The target is a DUF222 domain-containing protein from Mycobacteriaceae.

Target sequence: MSSILASERDLERTIVGEALDHLNAACKEIDALSVHALTRSELHEVLSRLDAGEKRLATAQQRLLGRMVATETASPPRFDPAAVLARRLRISPAEARQRIAAAEQTSD

Starting antibody Fv, with VH and VL each numbered sequentially: VH: QVQLQESGAGLVKPSETLSLTCGVAGGHFSLFEYSWIRQPPGKGLEWIGEIYFDGSANYNPSLKSRVTISVDTSKSQFSLKLSSVTAADTAVYYCARTIDSDSDSFAMEYWGQGTLVTVSS VL: DIQMTQSPSILSASVGDRVTITCRASQSIGYNLAWYQQKPGKAPTLVIYDADRLHSGVPSRFSGTESGTEFTLTISSLQPDDFATYYCQQFYGFTSTFGQGTKLEIK

Computed backbone of the complex, before any changes:
């Protein structure tokens, strides 16, 4: 593998890691919000923006899982995909199987 | 180059809390999982637990009631607290990071040099 | 809870020998196994990951195999640097377990 490809992979890792750190920081700020002074109209706007954010994150997660499904190289896989996902996401194996099945239907 | 280093007090009194920190240099801290492993003198390796960047953890069931692992992503550090220690907790404590591979592996590729913690009255 | 039983506990061998160390899992774990080498006073180092994958920089005389619940680490021609203690580690499910270790000693 050339040093150019290794440098591009490292840059991509840096960009991804920074995006995740920013997300974590934003979530901490949201946890600390005081909203007692907001009008009902302002509360609805906050709720709308949080809901839109949640939907965007769900879409991004589904796309990433679709990528993971598409890059599976072994047949049959050496690792049970549901068990791996369950451990990584700290969810039940049943929920992991459901998410993988959904990603397989939308995988490009 | 990825480097891990354990730090903390090397002597802890019985019934007190053992506290260690692992500093991680090099690499992309938030993209990997980290573990604590211990080894009593002359004995084998015992997995203590693993930590994710979001602060969630999996623990060895035999230690779960006494162990807390935590993470500080701003400092690229994670830590171990083990409460109510006895002489049986005397060991070399290692921190480690999962392998960077295209597999779904939890194998430990990088290890700290280890630090001896002695529990003595 | 998954138990890992290593055998033998102590193995005496000479330079040039072919040696095999075994770990047996108490249940099926697929390829969720790693092998580590540890020299006195040093941290373990990764030898084999995912049961049969050689870690980068490890000499090709090391190999791993999987057969059901039985896993082997083989050194095809033992070198002086290979005298150490070897551990297997399972990482199936939500926890991890090490075998008790095999000390490989000079005969």

All structures here, and all verdicts on whether a swap strengthens, weakens or preserves binding, are computed rather than measured.

## Mutant 1: VL G93D

VL G93D puts an acidic side chain on a CDR-L3 glycine whose backbone hydrogen-bonds to target R87. The mutant complex is predicted to hold together about as tightly as that of the starting design, which remains the current lead.

The aspartate keeps the backbone bond but forms no salt bridge, while elsewhere VH F53 settles against target N24. A main-chain contact needs no particular side chain, which may explain the tolerance.

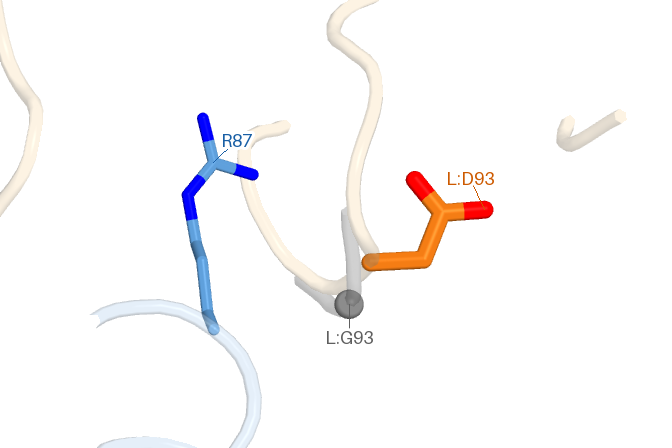
VL G93D beside target R87, with the old side chain in gray, the new one in orange and the target in blue. Only one of the repeated predictions is pictured each time, with dashes for its possible hydrogen bonds; the description keeps to bonds found in a majority of the models.

## Mutant 2: VH N58W

In CDR-H2, VH N58W replaces an asparagine that only grazes target R87 and R90. Introducing tryptophan is expected to leave binding intact, and the swap is not carried forward.

The indole lies against target R90, but two backbone hydrogen bonds disappear, from VH S105 to target R88 and from VL T95 to target R87. The added packing and the lost bonds plausibly cancel.

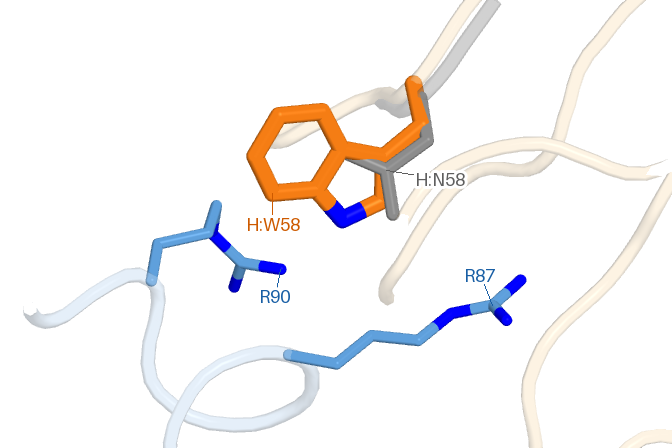
VH N58W with target R87 and R90.

## Mutant 3: VH D54E

VH D54E lengthens by one methylene a CDR-H2 acid that forms a salt bridge with target R90. This mutant probably binds about equally well, by the prediction, so the current lead stands.

Glutamate makes the same bridge. Both partners are long and flexible, and they can presumably absorb the extra reach without improving the pairing.

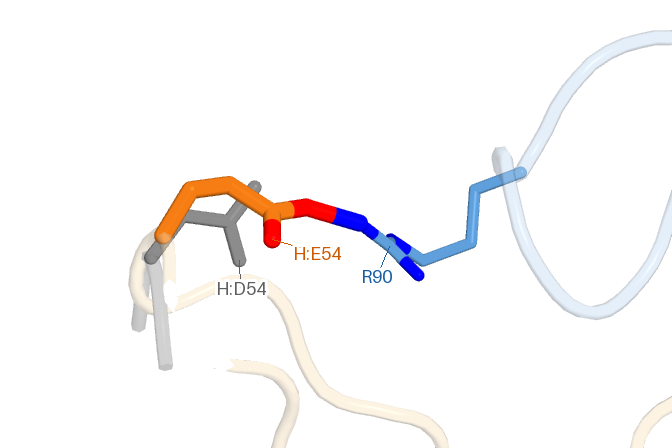
VH D54E with target R90.

## Mutant 4: VL D52N

VL D52N removes the charge from a CDR-L2 aspartate that is salt-bridged to target R78. With this swap, predicted affinity stays put, and the current lead keeps its aspartate.

Asparagine still reaches target R78, now through a hydrogen bond. A neutral polar partner appears to serve this arginine about as well as a charged one, perhaps because an amide costs less to strip of water.

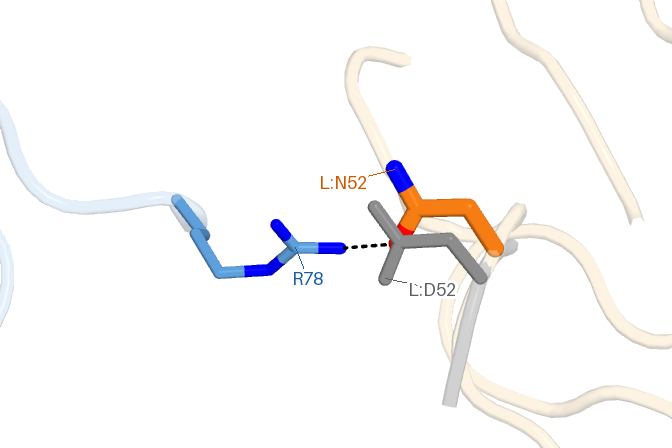
VL D52N with target R78.

## Mutant 5: VH S30P

VH S30P places proline in CDR-H1, where serine hydrogen-bonds to D21 on a target helix. The modelled complex is about as tight as that of the current lead, which is retained.

Proline has no hydroxyl to donate that bond and instead rests on target G17, one helical turn away. VL S96 also gains a hydrogen bond to target R87. The new contacts seem to be a fair exchange for the old one.

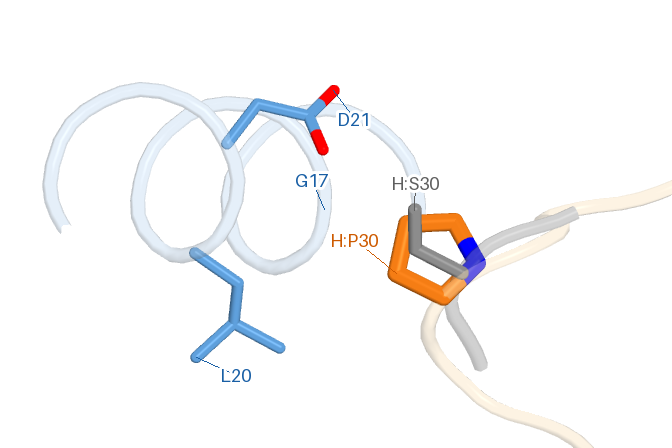
VH S30P with target G17, L20 and D21.

## Mutant 6: VL D50L

VL D50L substitutes leucine for a CDR-L2 aspartate that lies against target F79 and makes a backbone hydrogen bond to target R78. Introducing it is predicted to preserve binding, and the current lead is unchanged.

Leucine merely brushes target R78, and neither it nor VL N32 now packs against target F79. Meanwhile VH H28 gains a hydrogen bond to the backbone of target D10. The lost contacts may be worth little, or the distant gain may offset them.

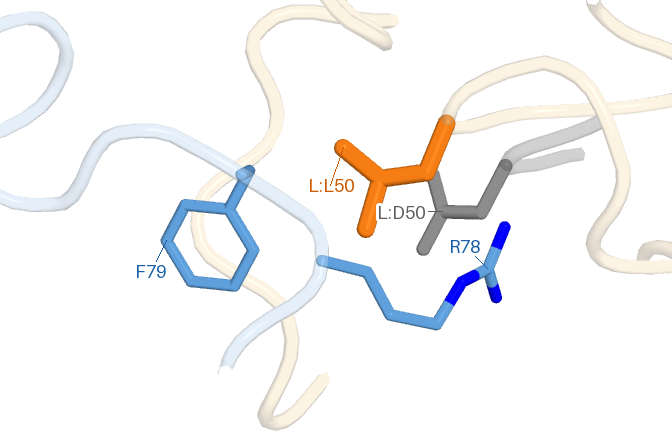
VL D50L with target R78 and F79.

## Mutant 7: VH H28D

VH H28D alters a CDR-H1 histidine that hydrogen-bonds to target D10 and leans on target R13 and T14. The prediction is that this mutant probably binds worse, and it is set aside.

The modelling yields no reliable arrangement from which to read new contacts. One possible cause is that a carboxylate is repelled by target D10, while being too short to cover the helix as the histidine ring does.

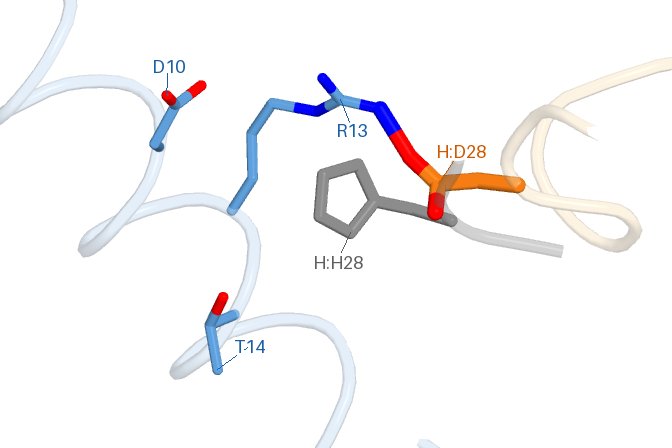
VH H28D with target D10, R13 and T14.

## Mutant 8: VH H28Y

VH H28Y exchanges the same histidine, with its contacts to target D10, R13 and T14, for a larger aromatic residue. In this case, computed affinity holds roughly steady, and histidine stays in the current lead.

Tyrosine packs against target R13 and T14 but makes no hydrogen bond to target D10. That bond therefore looks dispensable, at least when a ring still covers the helix surface.

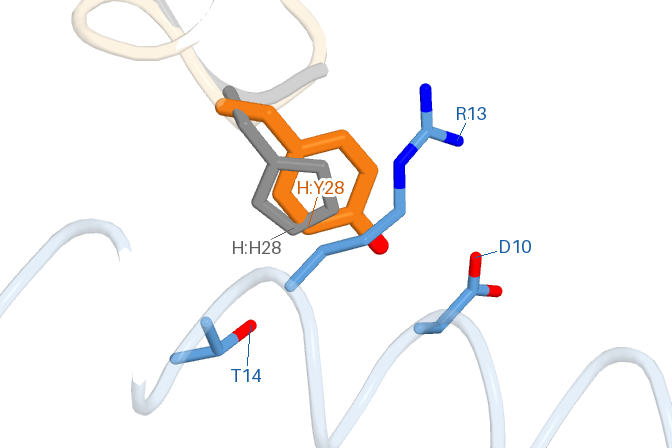
VH H28Y with target D10, R13 and T14.

## Mutant 9: VH H28Q

VH H28Q offers a flexible, neutral amide in place of the ring that meets target D10, R13 and T14. The resulting complex is predicted to be as tight as the current lead's, and the swap is not adopted.

Glutamine retains only the packing on target R13, so even a ring seems unnecessary. Histidine, tyrosine and glutamine all serve, which suggests that the trouble with aspartate lies in its charge, its short reach or both.

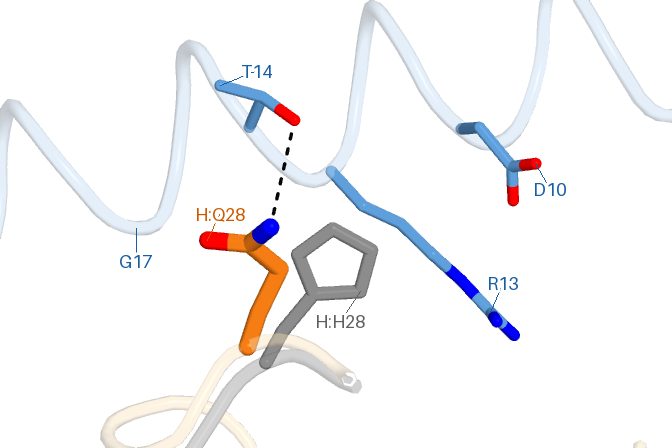
VH H28Q with target D10, R13, T14 and G17.

## Mutant 10: VH T98E

VH T98E changes a CDR-H3 threonine that has no consistent contact with the target. Introducing glutamate is predicted to raise binding, and this mutant becomes the current lead.

The longer, acidic side chain forms a salt bridge with target R88. In addition, VH L31 packs against target V16 and VH F53 against target N24. The likely source of the gain is that an idle position now supplies a complementary charge, with no contact of its own to give up.

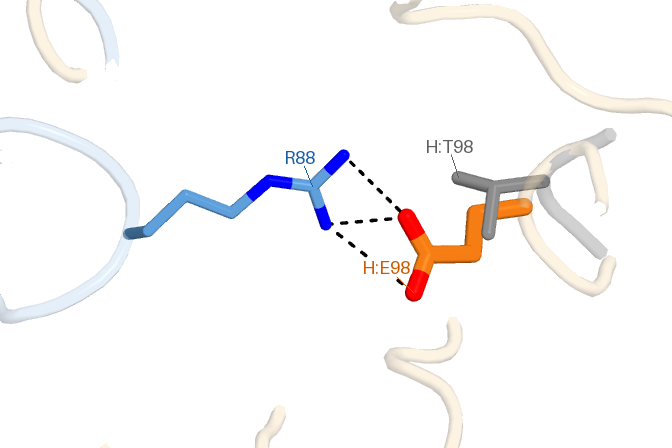
VH T98E with target R88.

## Mutant 11: VL N32I

On the lead that now carries VH T98E, VL N32I replaces a CDR-L1 asparagine that sits against target F79. The mutant is expected to bind about equally well and is not taken further.

Isoleucine touches the same ring, and VL F91 gains packing on target R87. However, VH D104 loses its packing on target F79, and VH N58 loses the packing it has in the current lead on target R90. The hydrophobic side chain appears to redistribute contacts without net benefit.

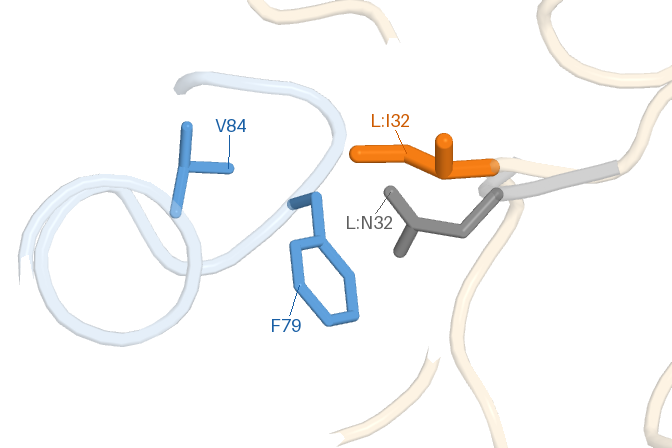
VL N32I with target F79 and V84.

## Mutant 12: VH F106D

VH F106D puts an acid in CDR-H3, where phenylalanine packs against target R87 and R88. With this swap, predicted affinity decreases, so the current lead keeps its phenylalanine.

Aspartate does form salt bridges with both arginines. Yet the ring's packing is gone, along with the backbone hydrogen bond from VH S105 to target R88 and the contact of VH N58 with target R90. Arginine offers a flat guanidinium face and an aliphatic stem as well as a charge. An aromatic ring against those surfaces is probably worth more here than another acid.

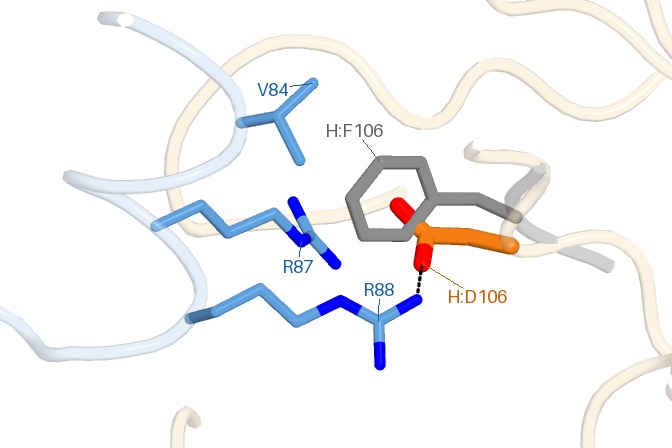
VH F106D with target V84, R87 and R88.

## Mutant 13: VH Y52N

VH Y52N shrinks a CDR-H2 tyrosine that, in the current lead, lies against target R90. The mutant complex is computed to be tighter, and it takes over as the current lead, carrying both VH T98E and VH Y52N.

Asparagine itself makes only glancing contact with target R88 and R90, but its surroundings reorganize. Target R90 gives up its salt bridge with VH D54 and its packing with VH S56. In return it gains bridges to VH E33 and VH E50 and a hydrogen bond to the VH S56 backbone. The bulky tyrosine may have been keeping the arginine from a better set of partners.

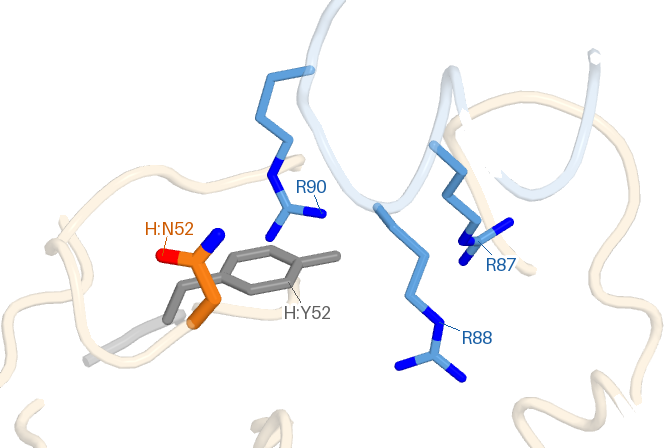
VH Y52N with target R87, R88 and R90.

## Mutant 14: VL Y92D

VL Y92D replaces a CDR-L3 tyrosine that is only in marginal contact with target R87. Introducing aspartate is expected to leave binding much as it is, and the current lead stands.

The acid likewise only skims target R87 and forms no salt bridge. As with VL G93D, placing a negative charge near this arginine seems to achieve little unless the two side chains actually pair.

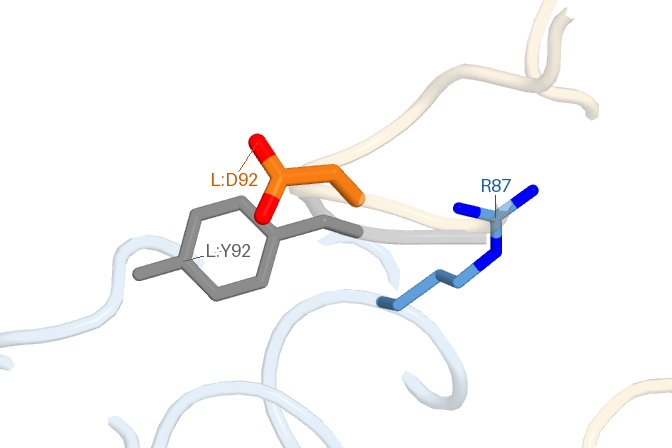
VL Y92D with target R87.

## Mutant 15: VH D100L

VH D100L trades a CDR-H3 aspartate, salt-bridged to target R13, for a hydrophobic residue of similar shape. In the model this mutant probably binds about equally well, and the aspartate is retained.

Leucine packs against target R13, and VH H28 picks up a hydrogen bond to target T14. Together these apparently make up for the bridge, suggesting that this arginine can be met through either its charge or its nonpolar surface.

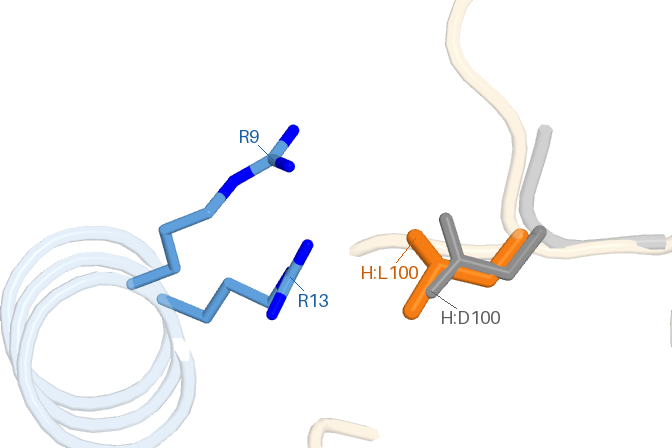
VH D100L with target R9 and R13.

## Mutant 16: VL F94M

VL F94M substitutes methionine for a CDR-L3 phenylalanine that rests on target A86 and R87. Affinity after this swap is predicted to stay level, leaving the current lead in place.

Methionine keeps both contacts and extends to target R90. The position seems content with either hydrophobic side chain, and the extra reach may be offset by the cost of ordering a more flexible one.

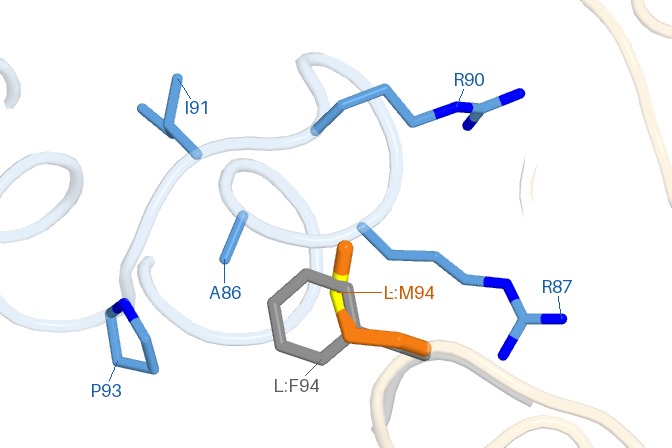
VL F94M with target A86, R87, R90, I91 and P93.

## Mutant 17: VH F53G

VH F53G removes the side chain of a CDR-H2 phenylalanine that packs against target L20 and N24. The mutant complex is predicted to be tighter than the current lead's, and the swap is kept.

The glycine backbone hydrogen-bonds to target N24, while the framework residue VH T73 shifts its hydrogen bond from target N24 to target D21. Losing the ring, together with the conformational freedom of glycine, plausibly lets the loop sit more comfortably against the helix, and this seems to outweigh the lost hydrophobic contact.

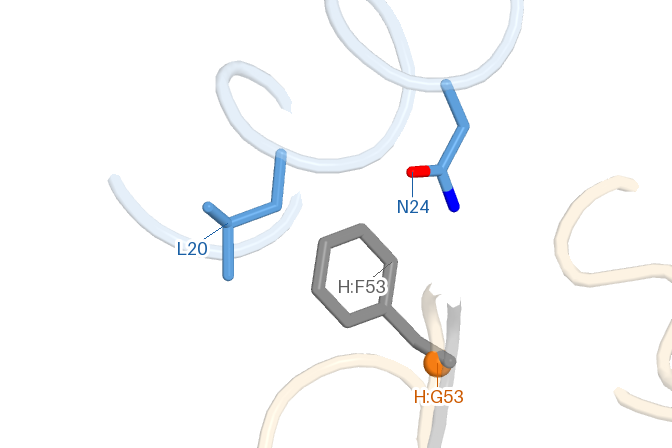
VH F53G with target L20 and N24.

## The resulting design

The best design overall carries VH T98E, VH Y52N and VH F53G, with VL unchanged. It is predicted to bind far better than the starting design, and its interface is modelled with confidence.

Final sequences: VH: QVQLQESGAGLVKPSETLSLTCGVAGGHFSLFEYSWIRQPPGKGLEWIGEINGDGSANYNPSLKSRVTISVDTSKSQFSLKLSSVTAADTAVYYCAREIDSDSDSFAMEYWGQGTLVTVSS VL: DIQMTQSPSILSASVGDRVTITCRASQSIGYNLAWYQQKPGKAPTLVIYDADRLHSGVPSRFSGTESGTEFTLTISSLQPDDFATYYCQQFYGFTSTFGQGTKLEIK

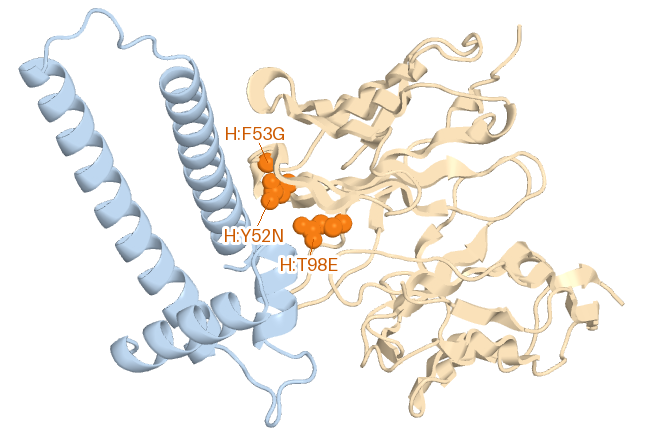
The whole final complex, with the target in pale blue, the binder in pale orange and the side chains that differ from the start as orange spheres.

## What the target wants from a binder

The predictions favor acids placed to pair directly with the target's cluster of R87, R88 and R90. Glutamates at VH 33, 50 and 98 fill that role. The same cluster takes aromatic packing from VH F106 and hydrophobic contact from phenylalanine or methionine at VL 94. Backbone hydrogen bonds from VL 91, 93 and 95 and from VH 56 and 105 complete the hold.

In CDR-H2 the predictions favor less bulk at two positions. Asparagine at VH 52 appears to give target R90 access to the glutamates, and glycine at VH 53 lets the main chain bond to target N24. Further along that target helix, around D10, R13 and T14, VH 28 is suited by histidine, tyrosine or glutamine. VH 100 accepts either aspartate or leucine against target R13, and the VL contacts with the target's R78 and F79 loop tolerate each swap tried without a predicted gain.

The choices to avoid are aspartate at VH 28, aspartate in place of the ring at VH 106, and the original bulky aromatics at VH 52 and 53. Although the site is rich in arginine, an added acid improves predicted binding in this series only where it forms a salt bridge without sacrificing useful packing.